The target is a polymerase beta nucleotidyltransferase domain-containing protein from Bacillota, and the sequence used here may be just one of its domains.

Target sequence: MVKDKALIKDTINLFVEEVERHYDVETVILFGSWVKGTADEYSDIDLAIVATEFGKNRLKEAQSLSKIAWEVDAAIEAIPYSVDEYNSVDKTCFLYNIIQDGEIVYSKVSQKVR

The binder is a 76-residue minibinder that meets the target with two helices.

Starting binder: QNPIKKIKKKIAFILNIIIYLSRKILRKSYRKVEKAAYILGSPKFIAISKKFEKFFNSVNQLLNKLEEEVDILEKQ

Structure prediction before any mutation:
């Protein structure tokens, strides 16, 4: 159930903190089972990471996030997106579905985690 | 552009895909072992899962080393 986001709030905060040591994170969006209300304590934590430096080499950026996820919590599945992709998303993109169905759990402008 | 350097970049790209997918599979396997240990719920199974944790961390470290070697290849 989405109402139980508190179960993963600390894990998300630790992950974002570690990612920010390497990248200027603008927005993090939670999607997948934790938003759909089908998650259990062993479900993946699906995150879209929007950062200023992303968009140059998506494969290496995804590897970097995957290595950080391993050190913080192996349940984290993080996908890198550029600020440009986030601001110019269209309906044919996977990111469009993430934005439509997901929940913003970190924003540099706002400190609220939902 | 140097044809050998172009080939090295293509090989590095393929190897990075393999490393990325391998780490993703490794994480999912680790999560399944962890879940099984939790469901079974005894100190004995928790100890067994810690031994698997050491194995999974060793494989993750190997993937990190392979990534470094691929980066060297790409820059040659």
């Amino acid at each position: 159930m989405v109402k139980d986001k508190a179960l993963i709030k600390d894990t998300i905060n630790l992950f974002v903190e570690e990612v920010e040591r390497h990248y200027d994170v603008e927005t993090v969006i939670l999607f997948g089972s934790w938003v759909k209300g089908t998650a259990d304590e062993y479900s993946d934590i699906d995150l879209a990471i929007v950062a200023t430096e992303f968009g140059k080499n998506r494969l290496k950026e995804a590897q970097s996030l995957s290595k950080i996820a391993w050190e913080v919590d192996a349940a984290i599945e993080a996908i890198p997106y550029s600020v440009d992709e986030y601001n110019s998303v269209d309906k044919t993109c996977f990111l469009y579905n993430i934005i439509q169905d997901g929940e913003i759990v970190y924003s540099k402008v706002s400190q609220k985690v939902r | 552009q140097n044809p050998i350097k172009k080939i090295k970049k293509k090989i590095a790209f393929i190897l990075n895909i393999i490393i990325y997918l391998s780490r993703k599979i490794l994480r999912k396997s680790y999560r399944k072992v962890e879940k099984a240990a939790y469901i079974l719920g005894s100190p004995k199974f928790i100890a067994i899962s810690k031994k698997f944790e050491k194995f999974f961390n060793s494989v993750n470290q190997l993937l990190n080393k392979l990534e470094e070697e691929v980066d060297i290849l790409e820059k040659q």

The site on the target includes a helical face (L59, K60, A62, Q63, S66, K67, W70, E71), loop residues D40 to D44, A74 and A75, and strand residues I76 and E77. All structures and binding outcomes here are computed, and none has been measured. Every mutation is in the binder and is judged against the current lead, initially the starting design.

Round 1 makes I17T and K35R in helix 1, and predicted affinity holds about level. Position 17 only grazes target L59 with either side chain. R35 stays against target Y42 but lacks the lysine's salt bridge to target D40. Elsewhere, binder Y20, R27 and E67 gain hydrogen bonds, while binder R31 slips off Y42. The gains and losses may cancel, and neither mutation is kept.

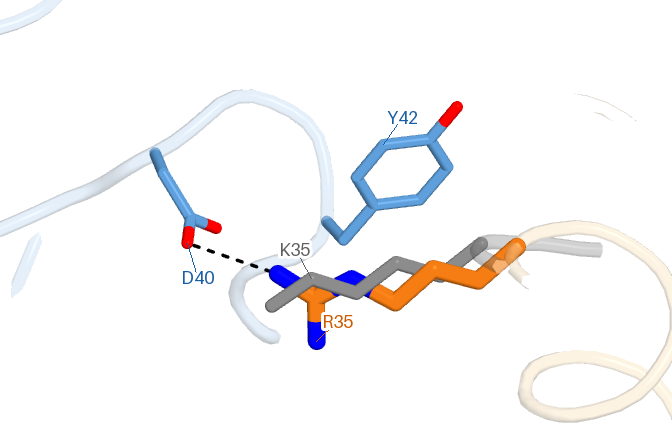
K35R beside target D40 and Y42, with the old side chain gray, the new one orange and target residues blue. Each close-up shows one of several predicted models, with close polar atoms joined by dashes; the text counts only contacts that most of the models share.

Round 2 pairs K24H with K35V, both in helix 1. Predicted affinity falls, and the variant has no reliable placement on the target. K24 only brushes target E77, whereas K35 pairs with target D40 and lies against Y42. Removing two positive charges near acidic residues may hurt, though the effects cannot be separated.

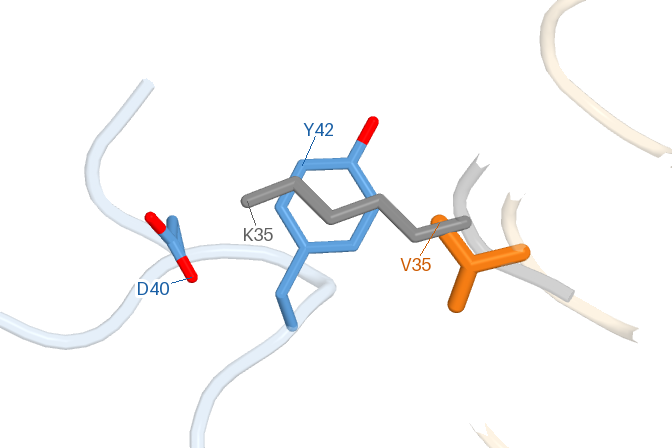
K35V with target D40 and Y42.

In round 3, K24A in helix 1 and N60V in helix 2 lower predicted affinity. The binding mode becomes uncertain, so only the old contacts offer clues. Alanine gives up the charge near target E77, and a short, branched valine may fit target W70 less well than N60 does.

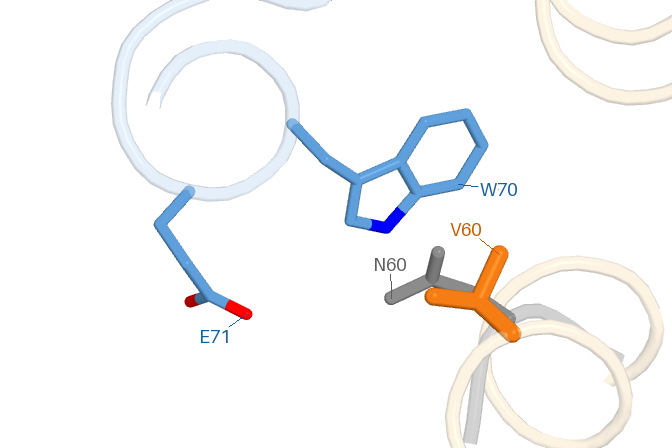
N60V with target W70 and E71.

Round 4 tests R31W in helix 1, and predicted affinity falls, leaving no dependable pose. R31 hydrogen bonds to the backbone of target Y42 and S43 and touches Y42, A74 and A75. A rigid indole probably cannot reproduce the way arginine reaches into a loop with several hydrogen bond donors.

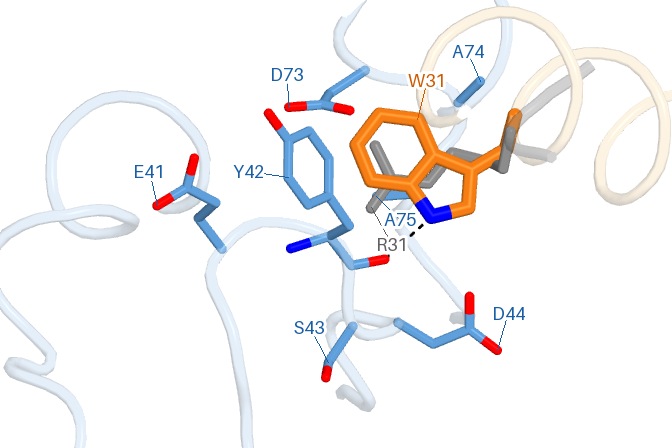
R31W among target E41 to D44 and D73 to A75.

Round 5 brings E67Q to helix 2. Predicted affinity drops, and the complex is no longer well defined. Binder E67 forms a salt bridge with target K67. Glutamine has nearly the same shape without the charge, which suggests that the charge is what counts.

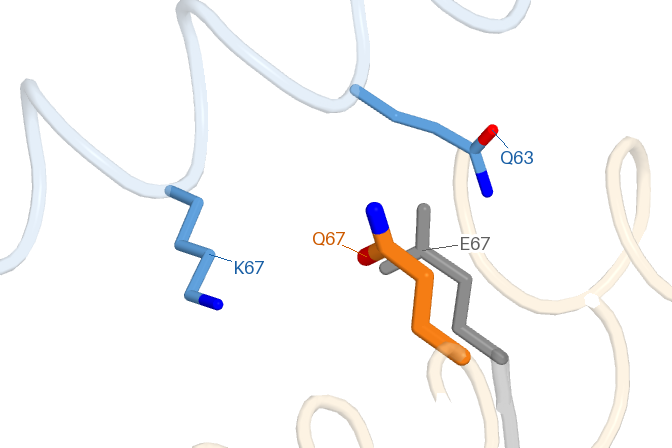
E67Q with target Q63 and K67.

With R31M and K35M in round 6, predicted affinity falls and the binder's position is uncertain. Methionine is long and flexible, but it can supply neither R31's hydrogen bonds to the target backbone nor K35's salt bridge to target D40. Either loss could be responsible.

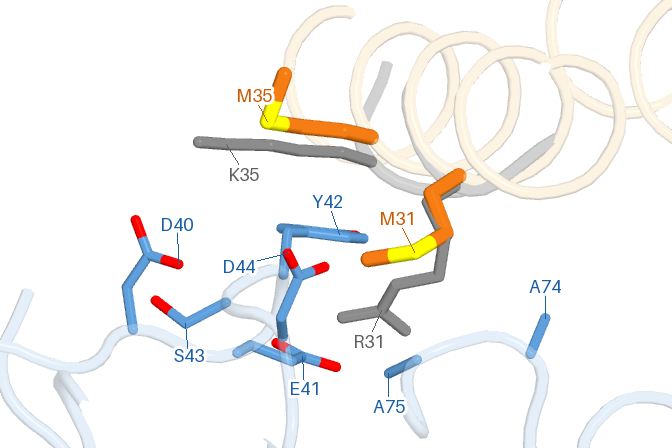
R31M and K35M with target D40 to D44, A74 and A75.

Round 7 combines I17K with E67Q and yields a fall in predicted affinity, with no trustworthy pose. I17 has only marginal contact with target L59. Since E67Q is unfavorable alone, losing the salt bridge to target K67 may be explanation enough, and the effect of I17K remains unknown.

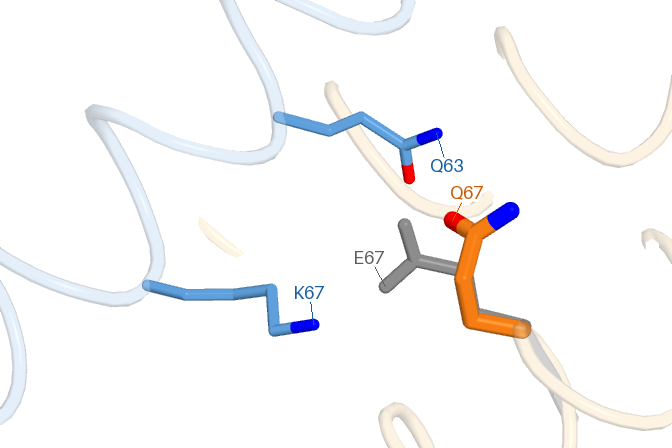
E67Q, laid onto the earlier design's pose, with target Q63 and K67.

Round 8 makes N57D in helix 2, leaving predicted affinity essentially unchanged. Aspartate, like asparagine, can accept a hydrogen bond from the indole NH, and the bond to target W70 persists. Binder Y30 also comes into contact with W70, but the starting design remains the current lead.

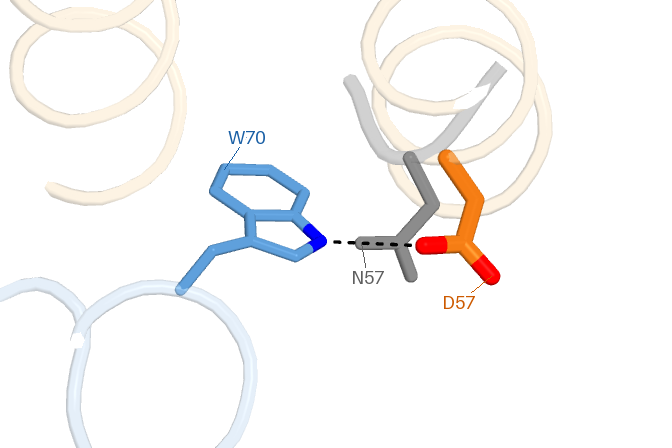
N57D beside target W70.

In round 9, L26M and E34A in helix 1 make predicted affinity fall, and no clear binding mode emerges. L26 rests against target W70, while E34 has no consistent partner on the target. A more flexible methionine might sit less firmly on the ring, but the contacts do not settle the cause.

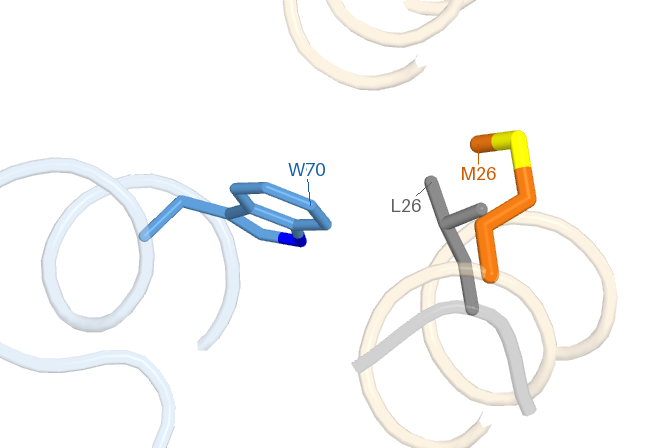
L26M beside target W70.

Round 10 changes helix 1 with Y20I and R23K. Predicted affinity falls, and the placement is again unreliable. Y20 covers target L59, A62 and Q63, and R23 lies along target S66 and K67. Both replacements are smaller and probably cover less of the target helix.

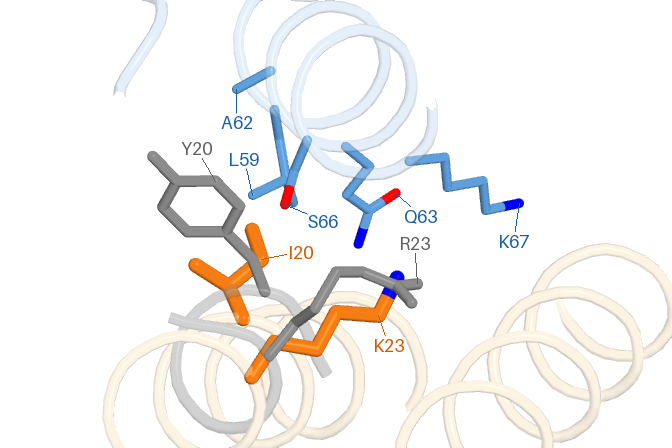
Y20I and R23K with target L59, A62, Q63, S66 and K67.

Round 11 introduces L26V in helix 1 and N60F in helix 2, and predicted affinity rises sharply. V26 keeps leucine's contact with target W70, while F60 reaches both W70 and target K67. A phenyl ring suits the surface formed by an indole and a lysine's hydrocarbon stem, and it offers more area than the valine of round 3. Binder Y30 joins in against W70, and binder Q61 hydrogen bonds to target E71, although binder R23 leaves target S66 and sits near the positive charge of K67. Better enclosure of W70 is a plausible cause, but neither mutation is tested alone. Both enter the current lead.

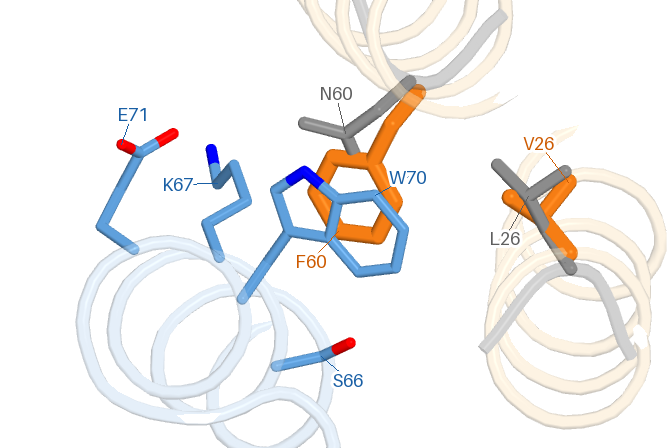
N60F and L26V with target S66, K67, W70 and E71.

Round 12 retries N57D on this background, and predicted affinity rises. The hydrogen bond to target W70 remains, and the only new feature is a potentially repulsive approach to target E71, so the contacts do not explain the gain. A charged acceptor may be worth more now that F60 and V26 flank the indole. D57 is carried forward.

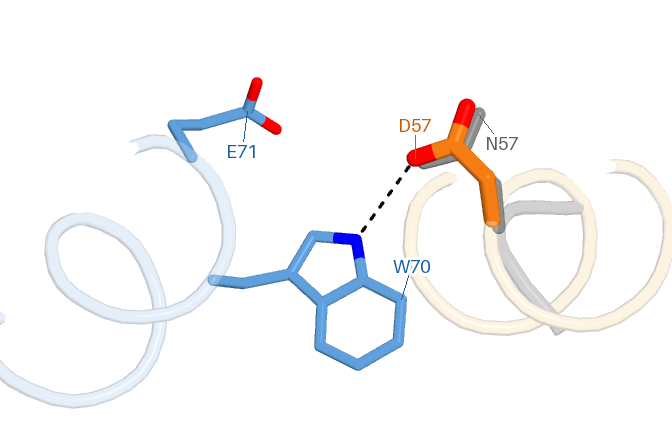
N57D with target W70 and E71.

N64E in helix 2, in round 13, sends predicted affinity steeply down and leaves the pose unresolved. N64 lies against target K67, so an acid might seem a natural partner. The old contact does not account for the fall, though crowding of negative charge near binder E67 is one possibility.

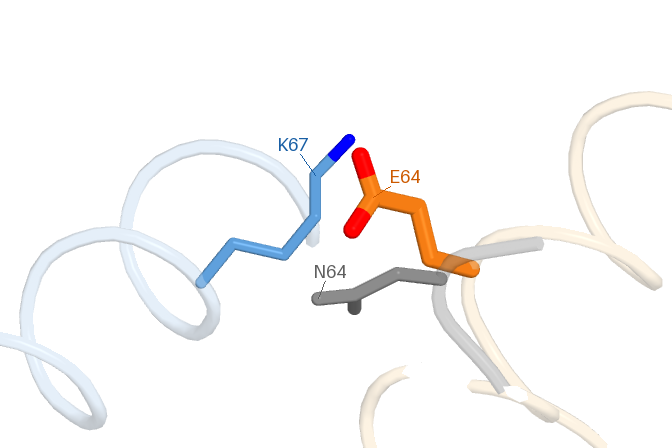
N64E beside target K67.

Round 14 makes K35R and Y38K in helix 1, and predicted affinity rises. In the current lead, K35 touches target Y42 but no longer bridges to D40, and arginine preserves that contact. K38 also stays against Y42, while giving up the tyrosine's contact with target E41. No new salt bridge appears, but added positive charge near this acidic loop may help. The credit cannot be divided, and both mutations join the current lead.

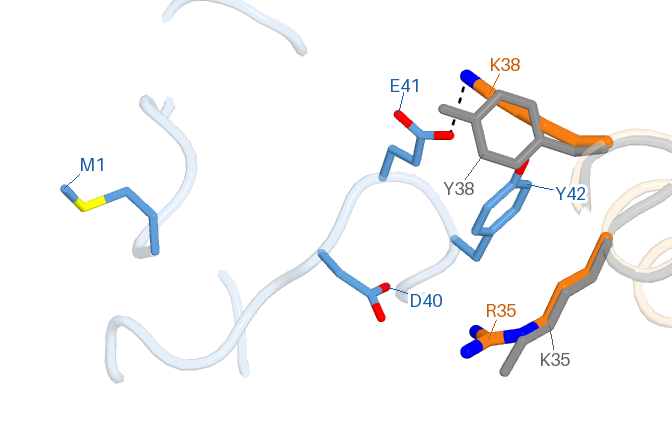
Y38K and K35R with target M1, D40, E41 and Y42.

Round 15 tries Q61R and N64M in helix 2, and predicted affinity falls. R61 turns the hydrogen bond with target E71 into a salt bridge, and M64 still touches target K67. Binder N16 gains a backbone hydrogen bond with target Q63. However, binder V26 loses target W70 and binder E67 loses its hydrogen bond to Q63, which may outweigh the gains.

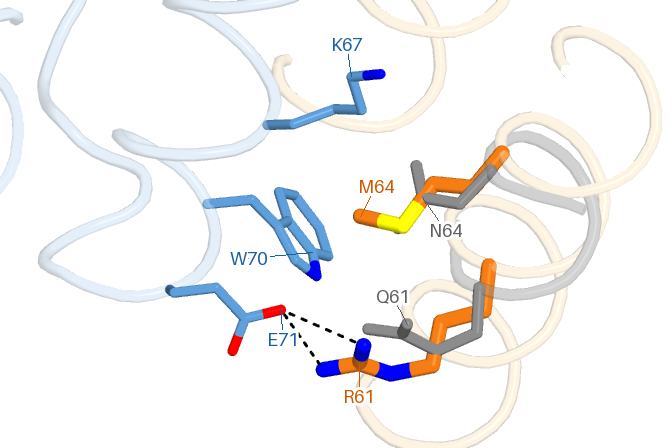
Q61R and N64M with target K67, W70 and E71.

In round 16, E67R causes a large fall in predicted affinity, with no stable placement. In the current lead, binder E67 bridges to both target K60 and K67 and hydrogen bonds to target Q63. Arginine would put a positive charge between two lysines. Together with E67Q, this points to a need for an acid here.

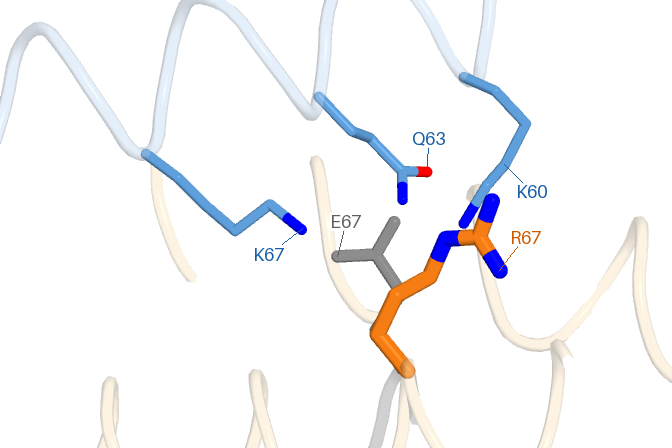
E67R, laid onto the earlier design's pose, with target K60, Q63 and K67.

Round 17 pairs E34K with N64M, and predicted affinity falls sharply. Position 34 has no lasting target contact before or after, and M64 remains against target K67. As in round 15, binder N16 gains its bond to target Q63, while binder V26 loses W70 and binder E67 loses its hydrogen bond to Q63. Binder Q61's bond to target E71 also disappears. The shared changes suggest that methionine shifts the interface, though E34K may contribute too.

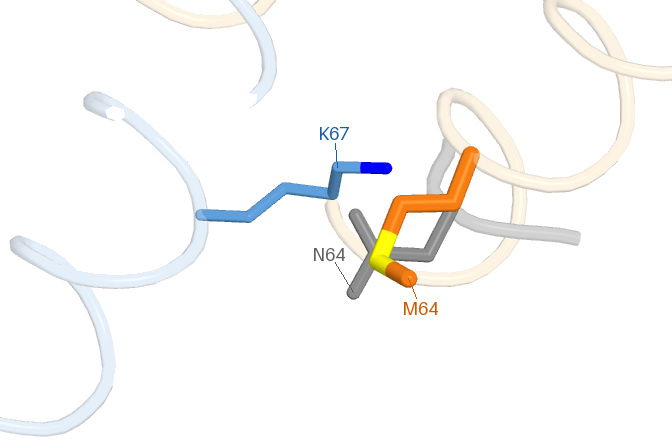
N64M beside target K67.

Round 18 makes F56L in helix 2, and predicted affinity stays about where it is. Both side chains merely skim target W70, so the ring probably adds little at this position. The current lead keeps F56.

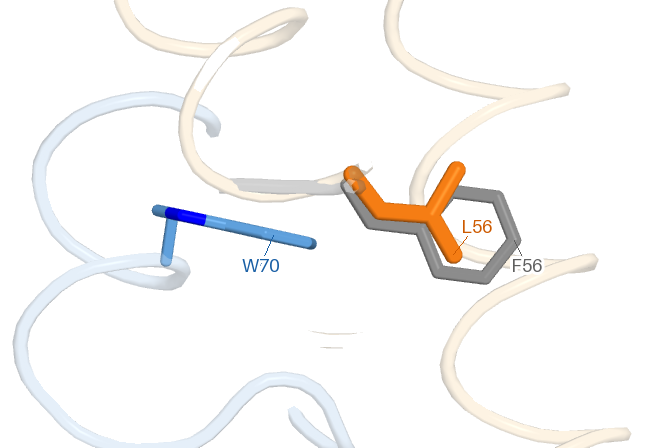
F56L beside target W70.

The best design overall is the one from round 14, carrying L26V, K35R, Y38K, N57D and N60F. Its predicted affinity is far above that of the starting design, and its interface is modelled with confidence.

Final binder: QNPIKKIKKKIAFILNIIIYLSRKIVRKSYRKVERAAKILGSPKFIAISKKFEKFFDSVFQLLNKLEEEVDILEKQ

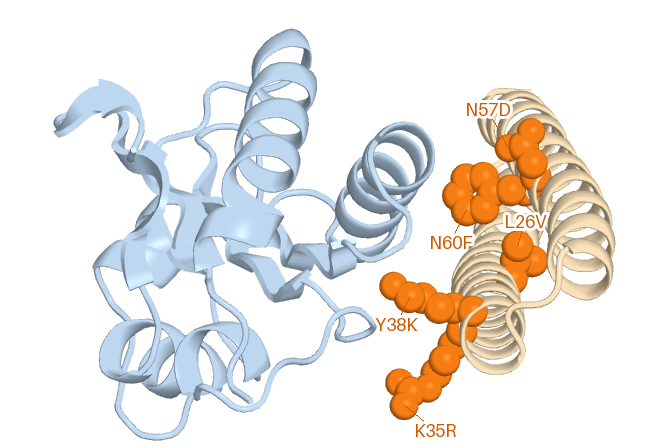
The whole final complex, with the target pale blue, the binder pale orange and side chains that differ from the start as orange spheres.

The predictions favor a binder that surrounds target W70, with nonpolar and aromatic side chains at binder positions 26, 30 and 60 and a hydrogen bond acceptor at 57. V26 and F60 are favored as a pair, and with them aspartate outperforms asparagine at 57. Target K60 and K67 call for an acid at binder position 67, with binder D71 also pairing to K60. Binder F13, N16 and Y20 cover the patch around target L59.

At the target's acidic loop and strand, the predictions favor long basic side chains. Binder R31 bonds to the backbone of target Y42 and S43 and pairs with D44, binder K24, R27 and K28 share target D44 and E77, and binder R35 and K38 rest against Y42. The changes to avoid are neutralizing or reversing binder E67, putting a hydrophobic residue in place of R31, and shrinking Y20 and R23 together. Binder position 64 is best left as asparagine, since every variant with glutamate or methionine there lowers predicted affinity.